The starting design is a 63-residue minibinder against a NUMOD4 motif-containing HNH endonuclease from Staphylococcus. All structures and binding effects described here are computed, not measured.

Target sequence: MVEIWKPISNYENKYEVSSLGRVRSLDRTFKRNGIDVHVRKRVLKAYNTKRGLTTVCLHDKGKQKTFKVHHLVALSFIGERPPGYQICHKNGNASDNRLDNLKYDTVSQNKIDCYRYGGKHGNGKLTIENVLNIRKLYSIGNYTQRELAVMFGVNQRAVFNIVNRKTFKYLNLDGSIEESETSIGVI

Starting binder: SPPPPGTPAGRRYARAMRDIPDLADVIRWAQAEEAAGRLSRAQQRMLRRSERHKARLQRMVAQ

In silico complex, binder last:
Amino acid sequence: MVEIWKPISNYENKYEVSSLGRVRSLDRTFKRNGIDVHVRKRVLKAYNTKRGLTTVCLHDKGKQKTFKVHHLVALSFIGERPPGYQICHKNGNASDNRLDNLKYDTVSQNKIDCYRYGGKHGNGKLTIENVLNIRKLYSIGNYTQRELAVMFGVNQRAVFNIVNRKTFKYLNLDGSIEESETSIGVI
Amino acid sequence: SPPPPGTPAGRRYARAMRDIPDLADVIRWAQAEEAAGRLSRAQQRMLRRSERHKARLQRMVAQ
């Protein structure tokens, strides 16, 4: 893929992001405390979070703000994120921020794909086994949602979502995954 | 032998037979967490409650 550079929203004269997931400063001069400061055009150093996401720090008016690179690539090249969607890495590598590796997808589908391909659900405390055990105990009827929250070390909202199938919607009690009708390919 | 289906005793037996394996799964998970030192005192009390519940159901189905 040929590297293409686009301005970053709210930083149009200061920084650009590339289709290969690089961020660069642009040449500019400004005054700070009466002294001319020159910023050179250069590719910025990126840093990874513990989860493998790539970040950069951008400066404006003496303040520093940290941005996730895949957010910058998606905003500049694809556009605003639709409500209810997330930016996803197609190959599962959170450090691979090339435009052709990014897509918008629904929150529910992204969690299902992570589950199916061995990734952790977005809450690091919830395993498949814990979700199944919460549902098993709730079905027995001898445990309140508050008690289940204590037992599994999660908040009560997470338990509510699990037992009402707001999360893990396609996970059956036997651990199998039921396909959504909207995700059916030709078989 | 199991009580006749459709009787109150038969329904209690069927619920117990359904619930015992599920309780066993939860207890196995929680006992592993306890052995690793990862259960709080509140969580240990809930594990003991689940163990007693399973034992009651096992006694019921053994009659």
């Amino acid at each position: 893929m040929v590297e293409i550079w686009k301005p970053i929203s709210n930083y149009e004269n200061k920084y650009e992001v590339s289709s290969l997931g690089r961020v660069r400063s642009l040449d500019r001069t400004f005054k700070r405390n009466g002294i001319d400061v020159h910023v050179r055009k250069r590719v910025l150093k990126a840093y990874n979070t513990k989860r493998g996401l790539t970040t950069v720090c951008l400066h404006d008016k003496g303040k520093q703000k940290t941005f996730k690179v895949h957010h910058l690539v998606a905003l500049s090249f694809i556009g605003e994120r639709p409500p209810g969607y997330q930016i996803c890495h197609k190959n599962g590598n959170a450090s691979d921020n090339r435009l052709d590796n990014l897509k918008y997808d629904t929150v529910s589908q992204n969690k299902i794909d992570c589950y199916r391909y061995g990734g952790k659900h977005g809450n690091g405390k919830l395993t498949i086994e814990n979700v199944l055990n919460i549902r098993k105990l709730y079905s027995i009827g001898n445990y309140t949602q508050r008690e289940l929250a204590v037992m599994f070390g999660v908040n009560q909202r997470a338990v509510f979502n699990i037992v009402n199938r707001k999360t893990f919607k396609y996970l059956n009690l036997d651990g199998s995954i039921e396909e959504s009708e909207t995700s059916i390919g030709v078989i | 032998s199991p009580p006749p289906p459709g009787t109150p005793a038969g329904r209690r037996y069927a619920r117990a037979m359904r619930d015992i394996p599920d309780l066993a799964d939860v207890i196995r998970w929680a006992q592993a967490e306890e052995a690793a030192g990862r259960l709080s005192r509140a969580q240990q009390r809930m594990l003991r409650r689940s163990e007693r519940h399973k034992a009651r159901l096992q006694r019921m189905v053994a009659q």

Two binder helices form the interface. On the first, Asp19 and Leu23 rest on target Ile140, Val26 on Asn133 and Leu137, and Trp29 on Glu129, Asn130 and Phe152, while Asp22 and Asp25 meet Lys136. On the second, Gln43, Met46, Arg49, Ser50 and His53 cover the target from Asn142 to Met151. Each mutant is built on, and compared with, the incumbent, the best design so far.

## Mutant 1

Changing aspartate 22 to glutamate, alanine 30 to valine and arginine 49 to valine gives a much poorer predicted binder. No reliable pose emerges. Valine cannot reproduce Arg49's salt bridge to target Glu147 or its hydrogen bond to the Asn142 backbone, a plausible cost, although the other mutations may contribute.

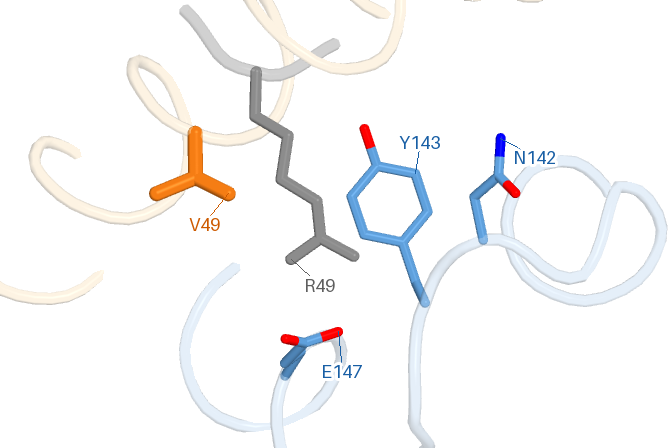
Arginine 49 to valine near target Asn142, Tyr143 and Glu147, with the old side chain gray, the new one orange and target residues blue. Only one of the repeated predictions is pictured each time, with dashes for its possible hydrogen bonds; some don't hold up in repeat predictions, and the text doesn't count them.

## Mutant 2

With valine 26 to isoleucine, the design is a poorer predicted binder. Ile26 still lies against target Asn133 and Leu137, but binder Trp29 loses contact with Glu129. The extra methyl group may be enough to disturb the neighboring packing.

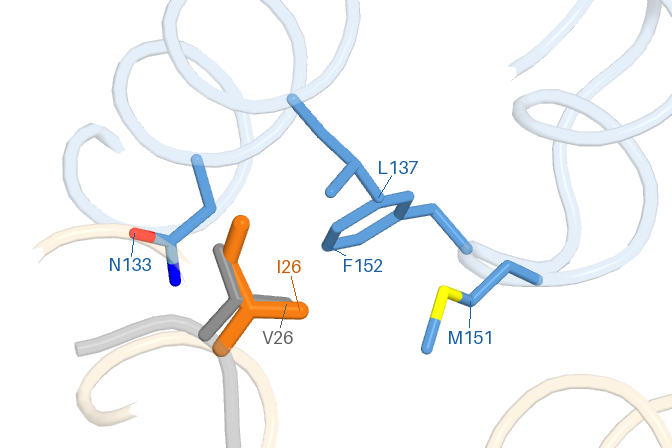
Valine 26 to isoleucine among target Asn133, Leu137, Met151 and Phe152.

## Mutant 3

Leucine 23 to tryptophan, valine 26 to asparagine and arginine 49 to lysine make a far poorer predicted binder. Its placement is uncertain. Lysine keeps the positive charge, so likelier causes are a bulky ring where leucine met target Ile140 and a polar amide beside Leu137.

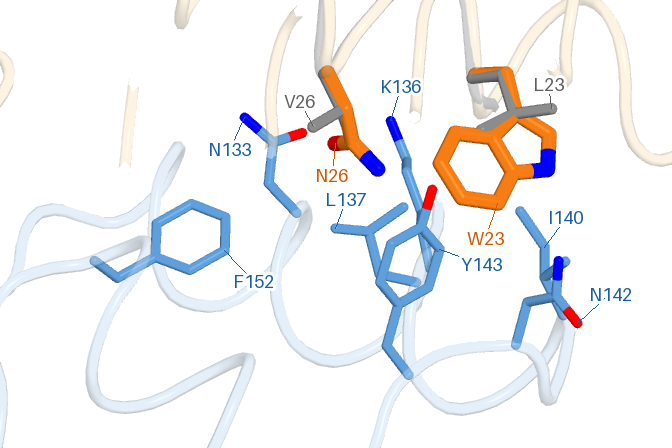
Valine 26 to asparagine and leucine 23 to tryptophan, overlaid on the earlier pose near target Asn133, Leu137 and Ile140.

## Mutant 4

A much poorer predicted binder results from aspartate 25 to glutamate, methionine 46 to phenylalanine and arginine 49 to aspartate. The model finds no dependable pose. Asp49 could repel target Glu147, and a rigid ring may not fit where flexible Met46 lay against Tyr143, Glu147 and Met151.

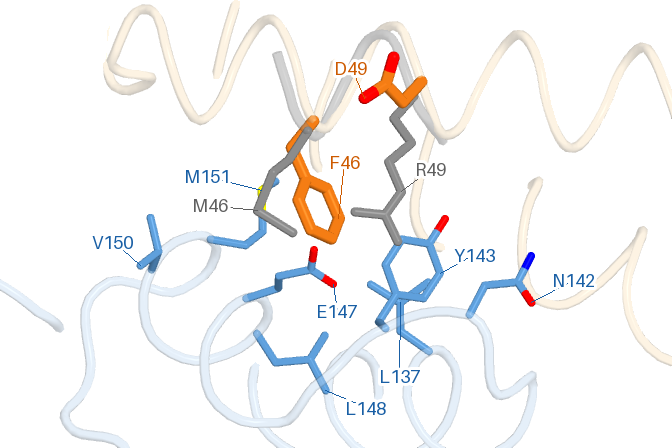
Methionine 46 to phenylalanine and arginine 49 to aspartate near target Tyr143, Glu147 and Met151.

## Mutant 5

Combining valine 26 to asparagine, arginine 49 to methionine and serine 50 to valine yields a far poorer predicted binder. It cannot be placed with confidence. The mutations put a polar group by target Leu137, remove the charge facing Glu147 and delete the hydroxyl bonded to Tyr143; their effects cannot be separated.

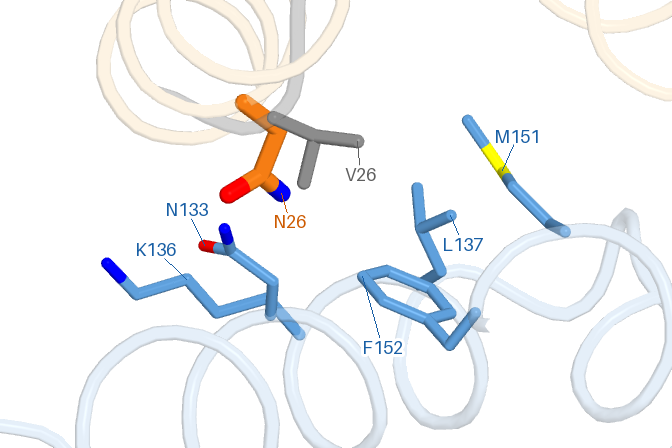
Valine 26 to asparagine, overlaid on the earlier pose near target Asn133 and Leu137.

## Mutant 6

Aspartate 22 to histidine produces a better predicted binder and becomes the incumbent. Both side chains lie against target Lys136, so the contacts alone do not explain the gain. The ring may offer more surface to the lysine's hydrocarbon stem.

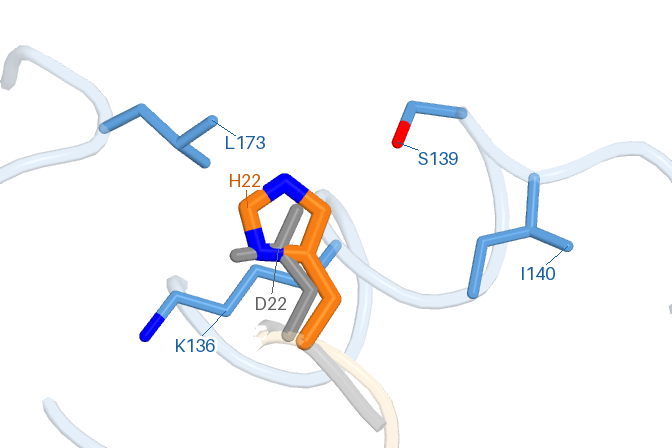
Aspartate 22 to histidine near target Lys136, Ser139 and Ile140.

## Mutant 7

After glutamate 33 to glutamine, the design is a comparable predicted binder, and the incumbent stays. Neither residue touches the target consistently, which may be why removing the charge matters little.

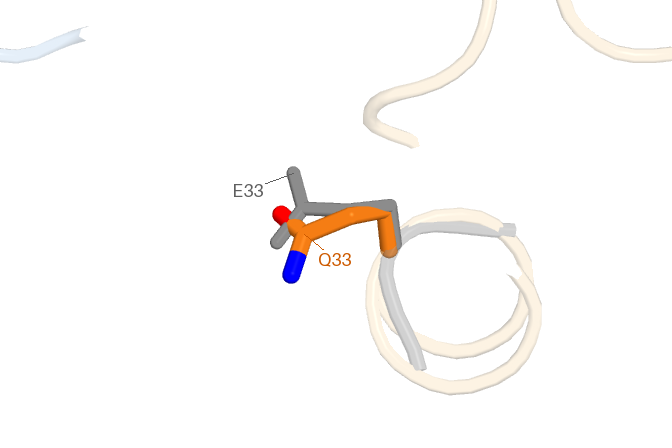
Glutamate 33 to glutamine, with no target residue close enough to draw.

## Mutant 8

Proline 21 to arginine gives a better predicted binder and is carried forward. Neither side chain holds a contact with the target. The benefit may be indirect, since arginine supports a helix more readily than proline does.

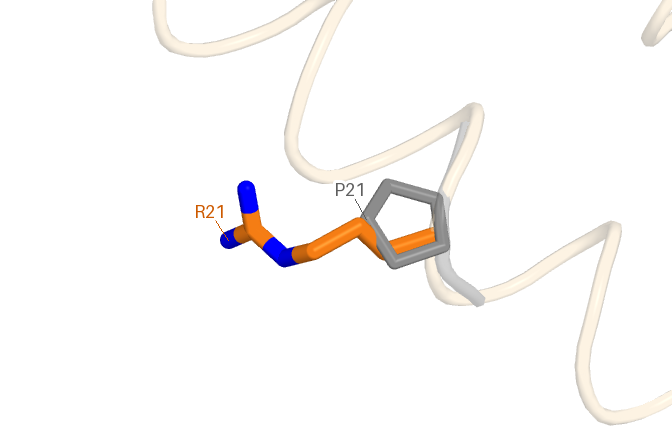
Proline 21 to arginine, with no target residue near enough to show.

## Mutant 9

Histidine 22 to tyrosine, arginine 41 to proline and serine 50 to isoleucine together make a better predicted binder, the new incumbent. Tyr22 keeps the contact with target Lys136 and also reaches Ile140. Ile50 packs against Tyr143, which serine only grazed in the preceding incumbent. Position 41 stays clear of the target, and binder Val26 loses a contact with Met151. Added nonpolar packing could explain the gain, but no single mutation can be credited.

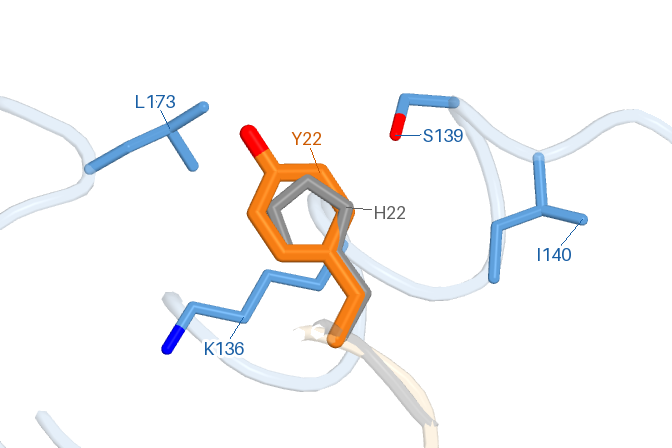
Histidine 22 to tyrosine near target Lys136 and Ile140, with the old binder overlaid on the new pose.

## Mutant 10

Changing valine 26 to glutamine leaves a poorer predicted binder. Gln26 hydrogen-bonds to target Asn133 and touches Leu137 and Phe152, yet the new bond apparently does not repay fitting a longer, polar side chain here. As with isoleucine, size may count against it.

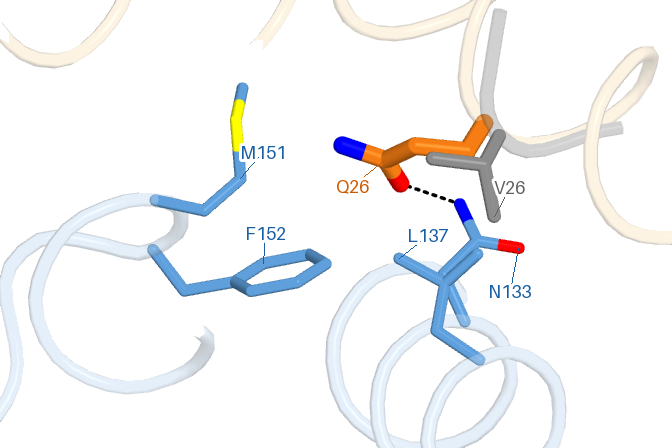
Valine 26 to glutamine among target Asn133, Leu137, Met151 and Phe152.

## Mutant 11

Valine 26 to leucine, leucine 47 to phenylalanine and arginine 49 to tyrosine give a much poorer predicted binder. No pose is trustworthy. Leucine enlarges a position that seems snug, phenylalanine adds bulk near target Met151, and tyrosine cannot form the salt bridge with Glu147. Any of these could contribute.

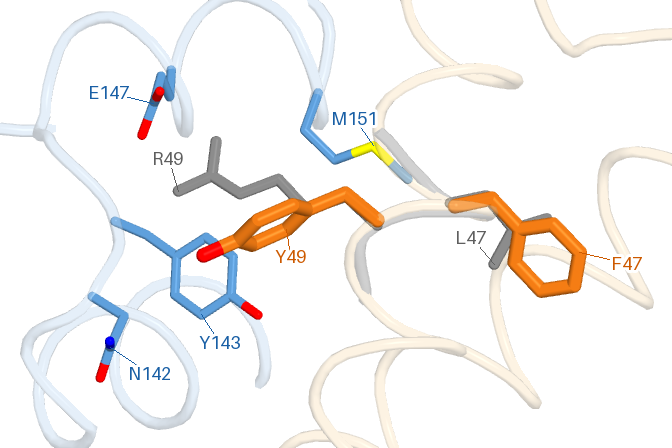
Arginine 49 to tyrosine and leucine 47 to phenylalanine, overlaid on the earlier pose near target Tyr143, Glu147 and Met151.

## Mutant 12

With arginine 18 to serine, leucine 23 to arginine and alanine 42 to glutamine, the design is a far poorer predicted binder. Ser18 loses arginine's hydrogen bond to the target Ser139 backbone. Arg23 retains leucine's contacts with Ile140 and Tyr143 and hydrogen-bonds to the latter, but brings charge to a largely nonpolar patch, while binder His53 stops packing against Asn142 and Tyr143. Gln42's closer contact with Val150 evidently does not compensate.

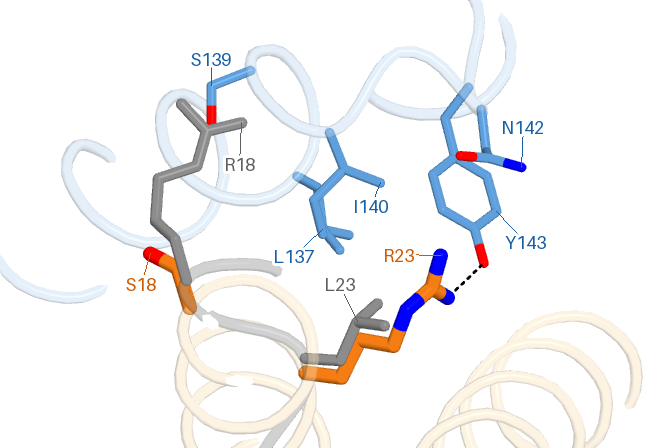
Leucine 23 to arginine and arginine 18 to serine near target Ser139, Ile140 and Tyr143.

## Mutant 13

A much poorer predicted binder follows from tyrosine 22 to asparagine, tryptophan 29 to asparagine and glutamine 43 to tryptophan. Asn22 no longer reaches target Ile140, and Asn29 only brushes Glu129 and Asn133, giving up tryptophan's packing and its hydrogen bond to Asn130. Trp43 gains Phe152 but loses the bond to the Val150 backbone. Elsewhere, binder Ile50 gains Leu137 and Arg18 releases Ser139. Losing the first helix's aromatic rings probably contributes.

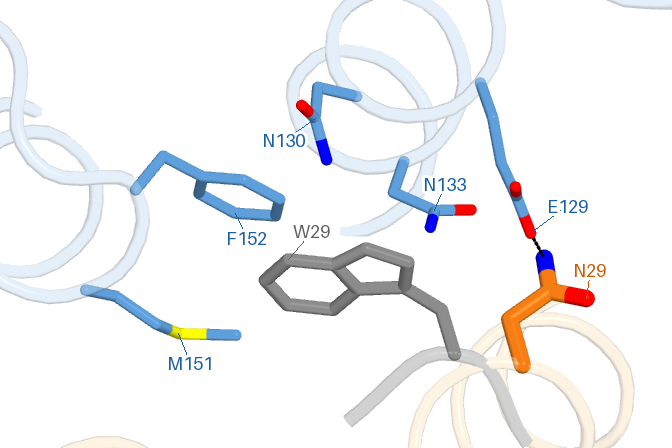
Tryptophan 29 to asparagine near target Glu129, Asn130, Asn133 and Phe152.

## Mutant 14

Valine 26 to alanine, methionine 46 to tryptophan and histidine 53 to tyrosine make a far poorer predicted binder. The pose is unresolved. Alanine may leave a gap beside target Leu137, tryptophan may crowd Met151, and tyrosine may not preserve histidine's hydrogen bond to Tyr143.

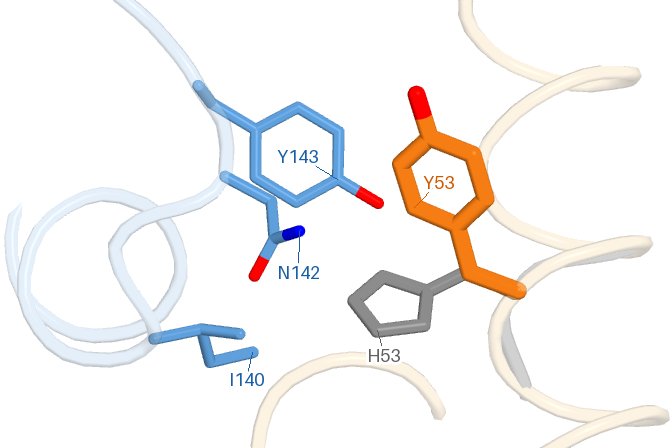
Histidine 53 to tyrosine, overlaid on the earlier pose near target Ile140, Asn142 and Tyr143.

## Mutant 15

Tyrosine 22 to glutamate, tryptophan 29 to phenylalanine and leucine 57 to methionine yield a poorer predicted binder. Glu22 touches target Lys136 but not Ile140. Phe29 keeps only Glu129, lacking the indole nitrogen that can bond to Asn130, and position 57 remains off the interface. Again, binder Ile50 gains Leu137 while Arg18 lets go of Ser139. Reduced coverage by the first helix is a likely cause.

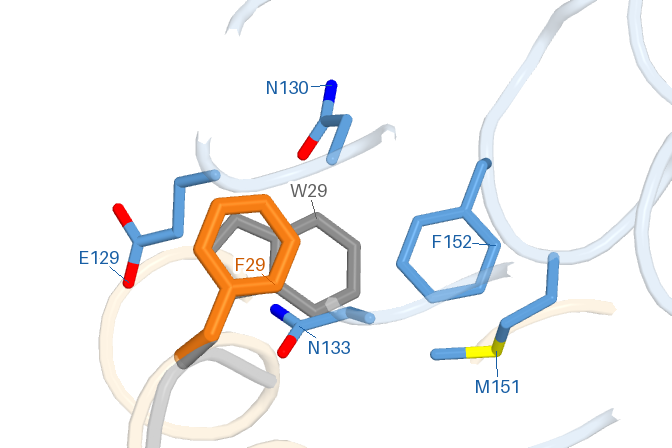
Tryptophan 29 to phenylalanine near target Glu129, Asn130 and Phe152.

## Mutant 16

Arginine 28 to alanine gives an essentially equivalent predicted binder and is not retained. Neither residue makes a lasting target contact, so the long side chain appears dispensable.

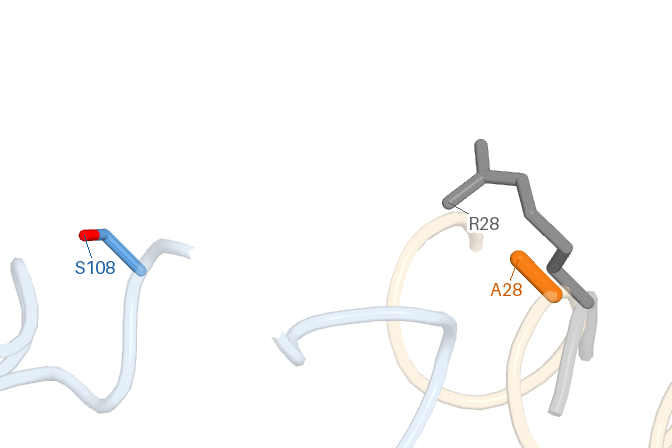
Arginine 28 to alanine, with target Ser108.

## Mutant 17

With arginine 49 to lysine, the design is a similar predicted binder, and the incumbent stands. Lysine loses the hydrogen bond to the target Asn142 backbone but keeps the Tyr143 packing and Glu147 salt bridge. These appear to matter more, which also suggests that mutant 3 suffers from its other mutations.

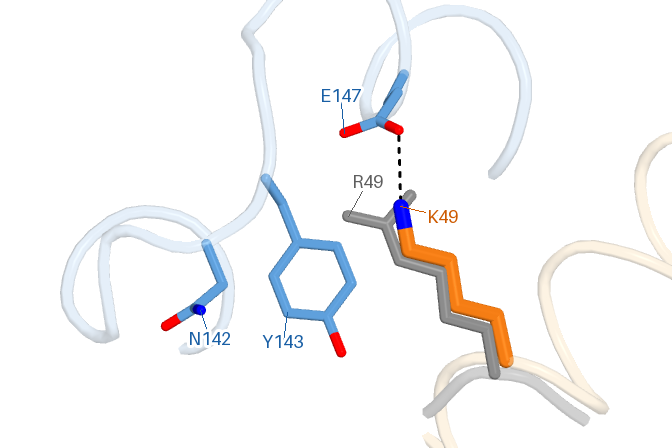
Arginine 49 to lysine near target Asn142, Tyr143 and Glu147.

## Final design and target preferences

The best design is mutant 9, a much better predicted binder than the start, with a confidently modelled interface. It carries Arg21, Tyr22, Pro41 and Ile50.

Final binder: SPPPPGTPAGRRYARAMRDIRYLADVIRWAQAEEAAGRLSPAQQRMLRRIERHKARLQRMVAQ

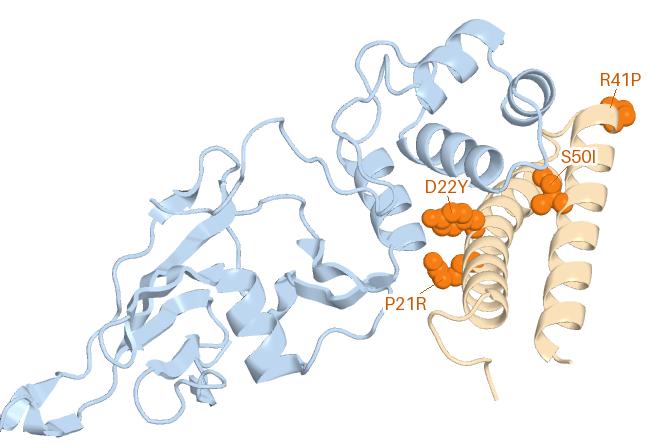
The final complex, with the target pale blue, the binder pale orange and side chains that differ from the start as orange spheres.

On the binder's first helix, the predictions favor a ring at 22 against target Lys136, compact valine at 26 against Asn133 and Leu137, and arginine over proline at 21. The best design also has Arg15 and Arg18 bonding to the target backbone at Ile140 and Ser139, Leu23 against Ile140, Asp25 paired with Lys136, and Trp29 spanning Glu129, Asn130 and Phe152.

On the second helix, they favor a long, positively charged side chain at 49 facing target Glu147. The best design surrounds Tyr143 with Met46, Ile50 and His53, while Gln43 bonds to the Val150 and Met151 backbone.

The predictions argue against larger or polar residues at 26. Removing the positive charge at 49, shrinking Trp29, and adding bulk at 46 or bulk or charge at 23 also look unfavorable, though these appear only in combined mutants.